# Fitting a nanobody to a bacterial PIN domain

A tryptophan sits on a helix of our target, a bacterial PIN domain-containing protein, with leucines and charged side chains for neighbours. That is the surface our nanobody faces. Every structure and binding effect we discuss comes from computation, and nothing has been measured.

The target sequence: MKYLLDTCVISEVIKPRADKNVISWVKNQNEESLYLSVLTFGEIEKGIEKSPDEARKRKLQLWVEEDLKKRFEGRIIPPLPAMESEREGW

The starting nanobody: QVQLQESGGGLVQPGGSLRLSCAASGDVDDIYSLGWYRQSPGKQRELVATIYKYGGTRHVYSVKGRFTISRENAKNAWYLQMNSLKPEDTGVYYCHARDYDLDHSWGQGTQVTVSS

Folding the sequences together gives this model.
Amino acid sequence: MKYLLDTCVISEVIKPRADKNVISWVKNQNEESLYLSVLTFGEIEKGIEKSPDEARKRKLQLWVEEDLKKRFEGRIIPPLPAMESEREGW
Amino acid sequence: QVQLQESGGGLVQPGGSLRLSCAASGDVDDIYSLGWYRQSPGKQRELVATIYKYGGTRHVYSVKGRFTISRENAKNAWYLQMNSLKPEDTGVYYCHARDYDLDHSWGQGTQVTVSS
Repeated sequence: MKYLLDTCVISEVIKPRADKNVISWVKNQNEESLYLSVLTFGEIEKGIEKSPDEARKRKLQLWVEEDLKKRFEGRIIPPLPAMESEREGW
Repeated sequence: QVQLQESGGGLVQPGGSLRLSCAASGDVDDIYSLGWYRQSPGKQRELVATIYKYGGTRHVYSVKGRFTISRENAKNAWYLQMNSLKPEDTGVYYCHARDYDLDHSWGQGTQVTVSS
């Protein structure tokens, strides 16, 4: 089963004392079944830009580029195009 | 601060196996992610495998399952089992940890050489 993670889950898993229910759920999933959308990355980046701590902001921006994007490489869903009738088998 | 120490590198023939070990000490409860990077001659350091403490477990980040990452929480240690080694796997292997302040910690590196 494939799951699209939202911004709240991503924000939670980088906390030292994250919500136990969120962590337990993520730990029980196959890593390859977890996906992010391009829109979720946009939300994360926008939230980071609002941070008042400039040093933390820069660290989070680098973390997005060097850690988060690499972790989900190949598992990032672009905005959906309009449905096309020539798609094979569906 | 987290201090990391690698071991297990060496010279091996193509098709052989090695097991790398990393021991962590210091502020080990602050680790957000742990793993292995490698640097081949003339190239930039690249990710090999990572385990995220709370964000899920990625056991192996390798081509076709040749490498397997594992951890032993009781010893604050993690391992890279490398099977079916190829000459292109030659390089310096670094254990790596990242804390919740998003700071990196690196070991000193261990040489792996795959040569006939």

Numbering is sequential along each chain, with no antibody scheme. The tryptophan is target W63, and at the outset the nanobody's CDR3 lies against it, CDR1 touches target I14, and CDR2 reaches target I23, D67 and R71. Each candidate makes substitutions in the incumbent, our best nanobody at that point, and is compared with it.

## Candidate 1

D101E with L102I, both in CDR3, is predicted to be damaging. In the incumbent, D101's backbone hydrogen-bonds to target K59, and L102 rests against target K59, L60 and W63. Both changes look conservative, yet the candidate has no reliable placement, so contacts cannot tell us why.

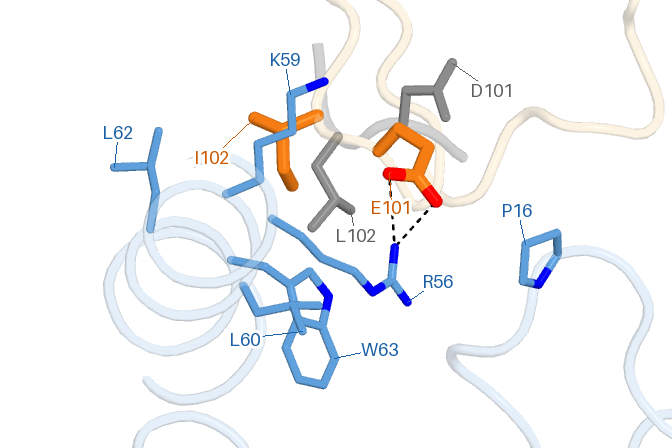
L102I and D101E near target K59, L60 and W63, with old side chains gray, new ones orange and target residues blue. In every panel, a dashed line is a polar contact in that particular model; only those that persist from model to model count as bonds in the text.

## Candidate 2

Y52D in CDR2 plus D103S in CDR3 ranks lower, with an uncertain binding position. Y52 offers a hydrogen bond to target D67 and a ring against R71, while D103 forms a salt bridge with target K59. Plausibly, the new aspartate repels D67, and serine cannot replace the charge pair.

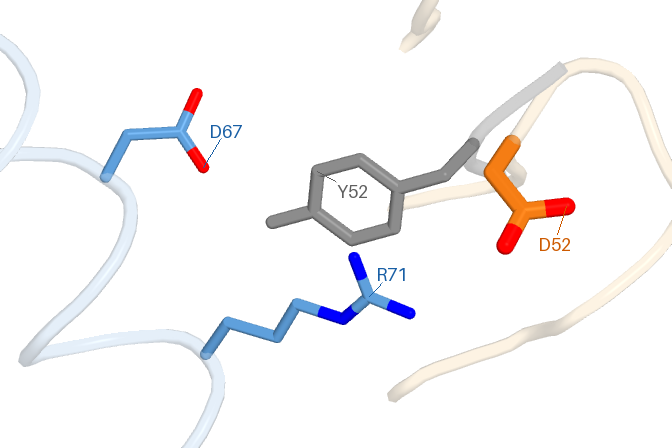
Y52D beside target D67 and R71, with the candidate overlaid on the incumbent's pose.

## Candidate 3

Y32H in CDR1 and D103H also rank lower. They replace a tyrosine touching target I14 and the acid paired with target K59. No dependable complex emerges, so we cannot separate their effects.

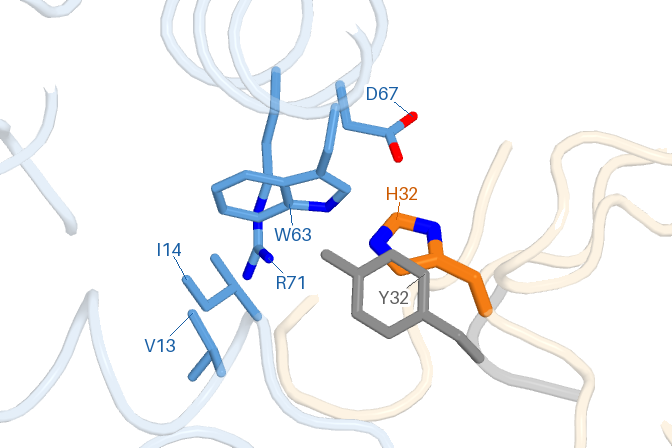
Y32H near target I14, W63 and D67.

## Candidate 4

In CDR2, Y52I with Y54F is predicted to be damaging. Y52 meets target D67 and R71, and Y54 meets target I23. Losing both hydroxyls may matter, but the docking is too uncertain to say.

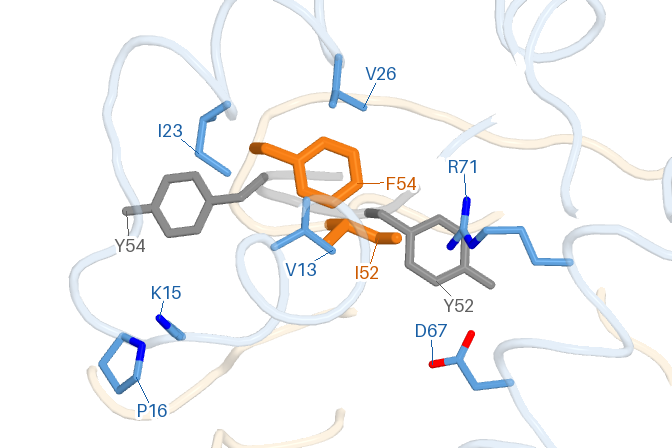
Y54F and Y52I among target V13, I23, D67 and R71.

## Candidate 5

Y52F with D103P ranks lower, again without a settled position. Phenylalanine lacks the hydroxyl that could bond to target D67, while proline removes the charge facing target K59 and constrains the loop. Either could be responsible.

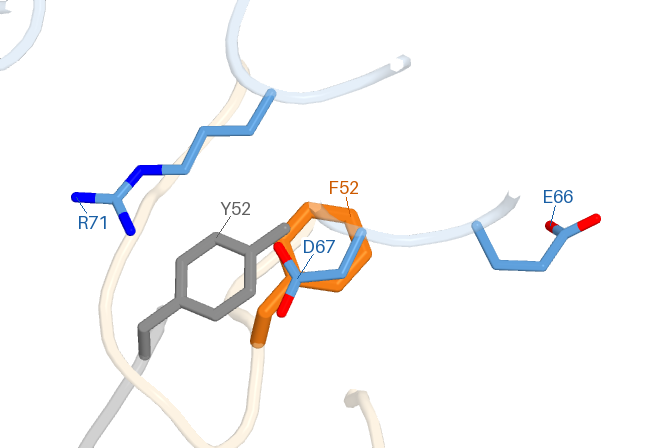
Y52F beside target E66, D67 and R71.

## Candidate 6

Y100H and H104R, in CDR3, are predicted to be advantageous. H100 keeps the tyrosine's contact with target I14, K15 and P16, and adds hydrogen bonds to the backbone of I14 and K15. Where H104 only grazes target E66, R104 forms a salt bridge and lies along target L62.

Elsewhere, nanobody S33 gains a hydrogen bond to target D67, while nanobody R58 and R98 pair with target E73 and E66, respectively. Better polar matching probably helps, and we carry both substitutions forward.

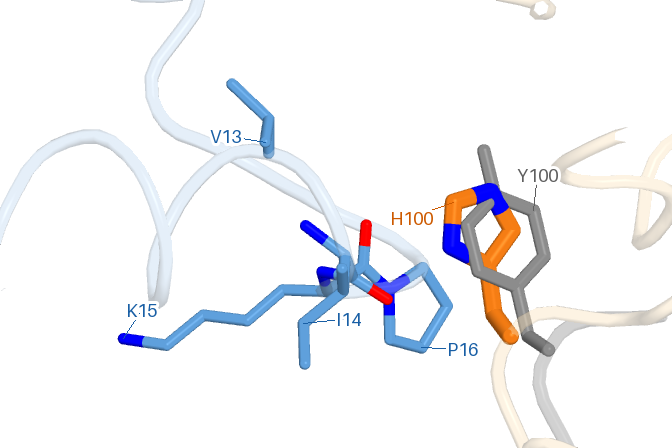
Y100H against target I14, K15 and P16.

## Candidate 7

Y32L, R98Y and L102F together rank higher. L32 keeps target I14 and also reaches W63. Y98 stays against target W63, trading the arginine's salt bridges to E66 and D67 for close contact with both and a hydrogen bond to E66. F102 holds target L60 and W63, leaving K59 for I14 and R56.

Fuller burial of the hydrophobic patch seems to outweigh the lost charge pairs and nanobody Y52's lost contact with target D67. This becomes the incumbent.

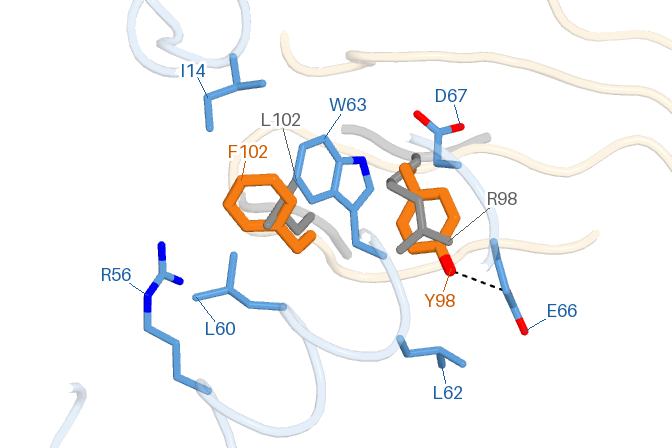
L102F and R98Y around target I14, L60, W63 and E66.

## Candidate 8

Y98M, H100Q and D101E rank lower as a set. M98 still covers target W63 but loses the bond to E66. Q100 retains only target P16, and E101 gives up the backbone bond to target K59. Nanobody R104 also switches from target E66 to D67. CDR3 appears to lose its polar anchoring.

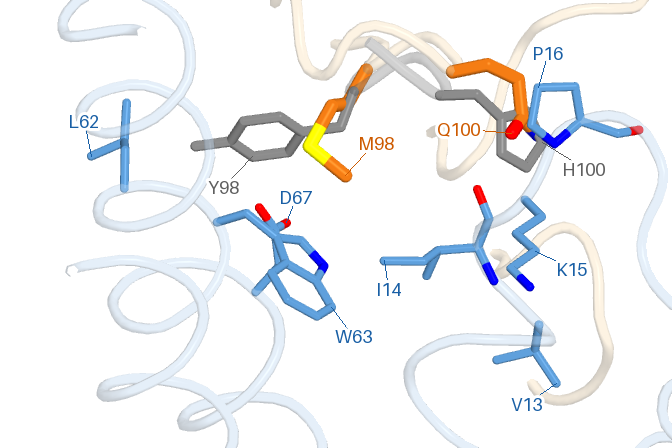
H100Q and Y98M near target I14, P16, W63 and D67.

## Candidate 9

The predicted damage from T50R, Y54L and F102V is large. T50, in CDR2, only brushes target D67, but Y54 now touches target V13 and I23 and bonds to P16's backbone, and F102 covers the hydrophobic patch. Shrinking both aromatics may leave gaps, though we have no trustworthy complex to inspect.

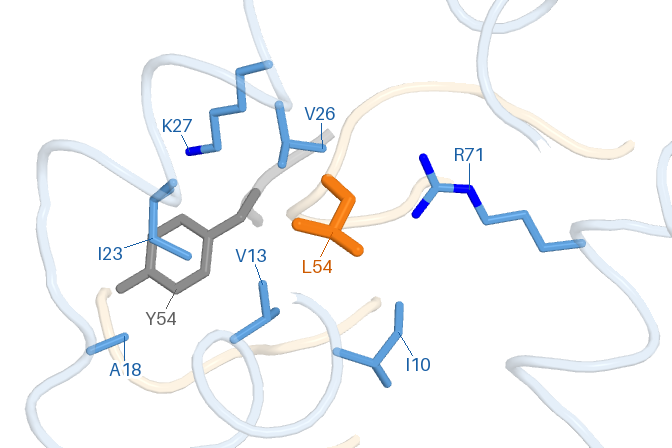
Y54L near target V13, I23 and K27.

## Candidate 10

H100M with F102L is predicted to be damaging. Methionine makes only glancing contact, without histidine's bond to the backbone of target I14. Leucine keeps target L60 and W63 but loses I14 and R56, and nanobody L32 comes off W63. Hydrophobicity alone seems insufficient here.

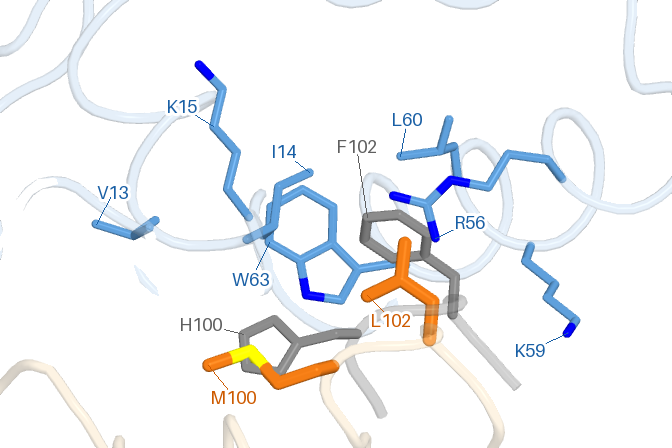
F102L and H100M near target I14, K15, L60 and W63.

## Candidate 11

S33T, Y52N and Y54H rank much lower. They alter the CDR1 serine bonded to target D67 and the tyrosines against target R71, V13 and I23. Smaller polar replacements might cover this surface poorly, but their placement is unresolved.

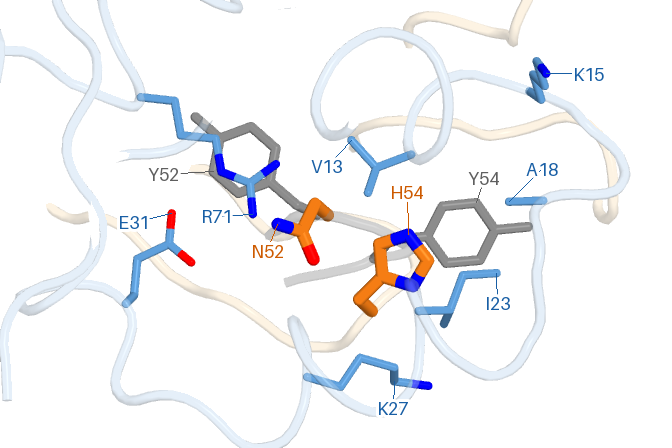
Y54H and Y52N near target V13, I23 and R71, overlaid on the incumbent's pose.

## Candidate 12

Y54F with Y98K is predicted to be severely damaging. F54 loses target I23 and the hydrogen bond to P16's backbone. K98 gains a salt bridge with target D67 but abandons W63 and E66, and nanobody S33 loses its bond to D67. The new charge pair apparently cannot repay those losses.

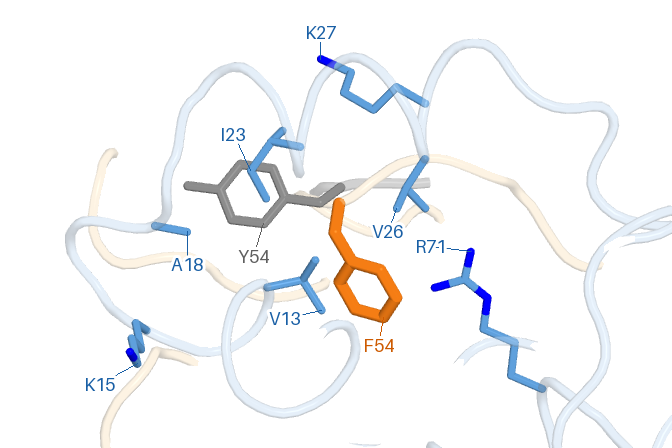
Y54F among target V13, I23 and R71.

## Candidate 13

D101P and F102M rank far lower. Proline, which has no backbone NH, loses the hydrogen bond to target K59. Methionine still reaches target I14, L60 and W63, but nanobody H100 loses its packing against I14, and Y98 its bond to target E66. This suggests a disturbance across the loop.

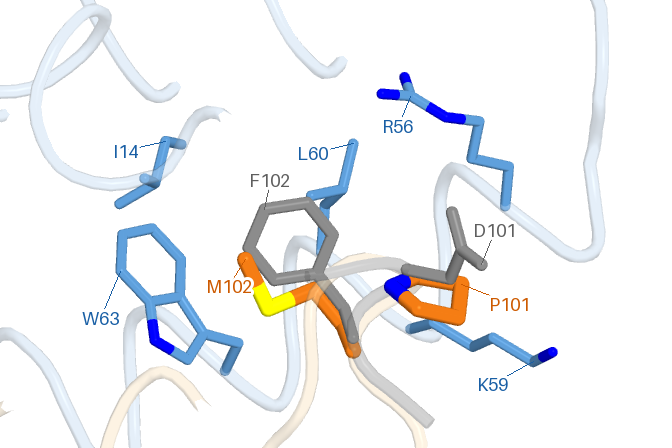
F102M and D101P near target I14, K59, L60 and W63.

## Candidate 14

L32P with R104K also ranks far lower, and finds no convincing position. Proline may distort CDR1 where leucine meets target I14 and W63. Lysine keeps the charge that pairs with target E66, though with a shorter reach. We cannot apportion the effect.

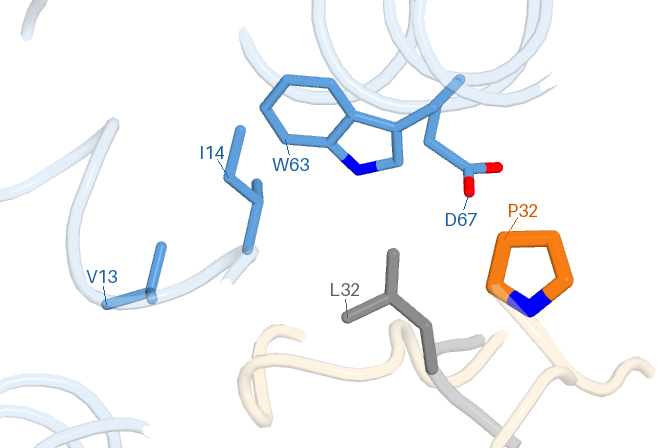
L32P beside target I14 and W63.

## Candidate 15

For Y54R with F102W, the prediction is heavy damage. Arginine brings charge to a spot beside target V13 and I23, and tryptophan may be too bulky beside target L60 and W63. Without a reliable complex, both explanations remain guesses.

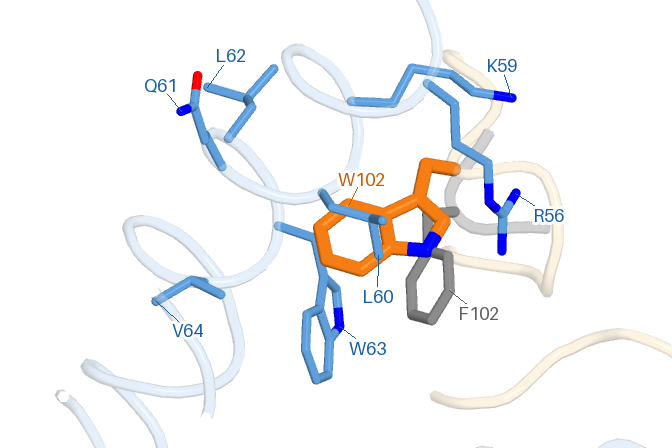
F102W near target K59, L60 and W63, overlaid on the incumbent's pose.

## Candidate 16

G55S and R58N in CDR2, with D103N, are predicted to be tolerated, ranking about level. N58 gives up the arginine's salt bridge to target E73 and bonds to the K70 and E73 backbone, but also escapes the like charge of target R75. S55 gains a hydrogen bond to target E31, and N103 holds target K59 by a hydrogen bond in place of a salt bridge. Gains and losses seem to cancel, and the incumbent stays.

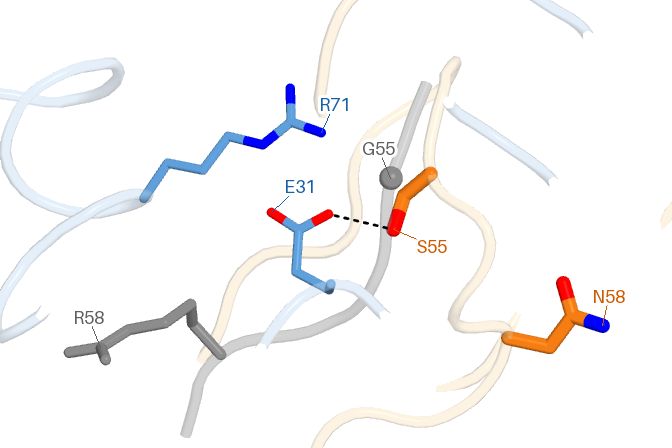
R58N and G55S near target E31 and R71, with the incumbent overlaid on the new pose.

## Candidate 17

R58Y with H100E ranks much lower. Y58 leans on target K70 and hydrogen-bonds to E73, replacing the arginine's salt bridge. E100 touches only target P16, losing I14 and K15, perhaps because a carboxylate cannot donate a hydrogen bond to the backbone as histidine can.

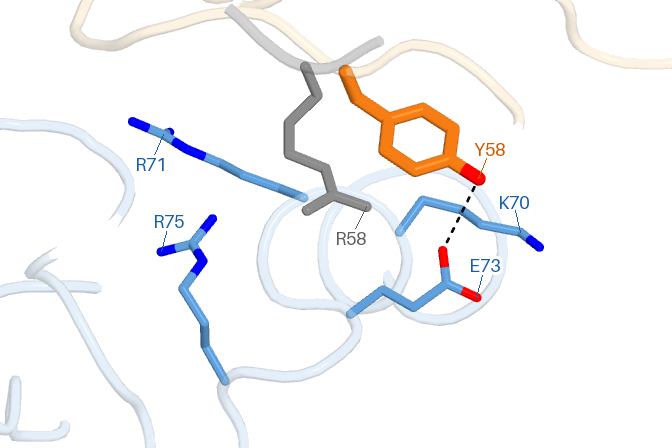
R58Y among target K70, R71, E73 and R75.

## Candidate 18

D30F in CDR1 with R58Y is predicted to be advantageous. D30 has no lasting contact, whereas F30 settles against target P16. Y58 lies along target K70 and E73, bonding to E73 with no positive charge to oppose R75. Nanobody Y37, in the framework, gains a hydrogen bond to target E66, and Y52 bonds to the backbone of target D67 and R71.

We keep both substitutions. Since R58Y also appears in candidate 17, H100E is the likelier problem there, although the effect of D30F is never isolated.

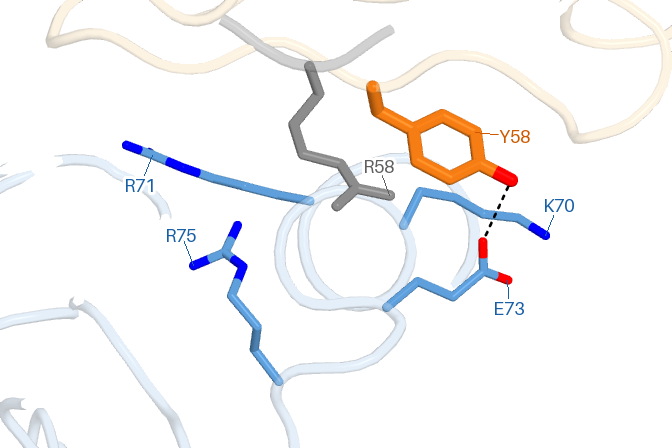
R58Y beside target K70, E73 and R75.

## Candidate 19

Y52R with Y98I ranks far lower. R52 finds a salt bridge with target E31, but loses the tyrosine's backbone bonds and sits near the like charge of target R71. I98 keeps only target D67, giving up W63 and E66. Nanobody S33 and Y37 lose their hydrogen bonds too, suggesting a broadly poorer fit.

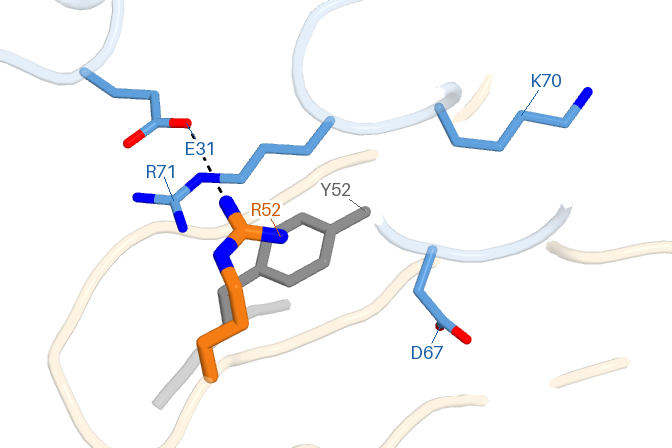
Y52R among target E31, D67 and R71.

## What this target wants

Candidate 18 is our best design, carrying D30F, Y32L, R58Y, R98Y, Y100H, L102F and H104R. It ranks far higher than the start, with moderate confidence in its predicted interface.

The final nanobody: QVQLQESGGGLVQPGGSLRLSCAASGDVDFILSLGWYRQSPGKQRELVATIYKYGGTYHVYSVKGRFTISRENAKNAWYLQMNSLKPEDTGVYYCHAYDHDFDRSWGQGTQVTVSS

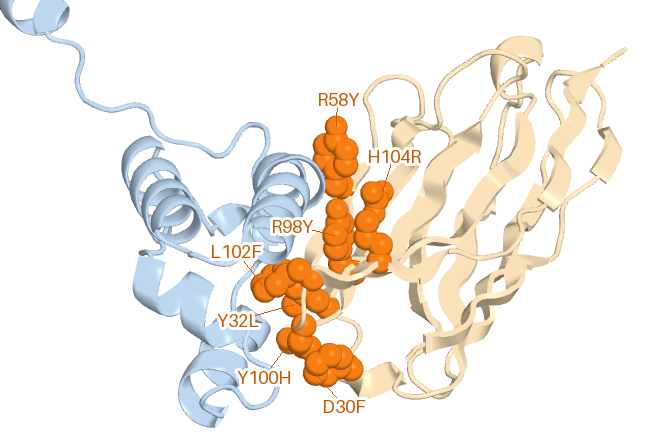
The final complex, with the target pale blue, the nanobody pale orange and side chains that differ from the start as orange spheres.

The predictions favor a hydrophobic core over target I14, L60 and W63, built from nanobody L32, Y98 and F102. At the target's I14 to P16 stretch, they favor histidine at nanobody position 100, which bonds to the backbone, with F30 against P16. In CDR2, they favor tyrosines: Y52 against target D67 and R71, Y54 against V13 and I23, and Y58 against K70 and E73.

Polar partners complete the modelled site. Nanobody Y37, Y98 and R104 meet target E66, S33 meets target D67, and D103 and the backbone of D101 meet target K59.

The predictions disfavor candidates that introduce prolines into the contacting loops, replace Y52 or Y54, exchange H100 or F102, or give up coverage of target W63 for a salt bridge. Because substitutions always come in groups, these preferences are firmer for combinations than for any single position.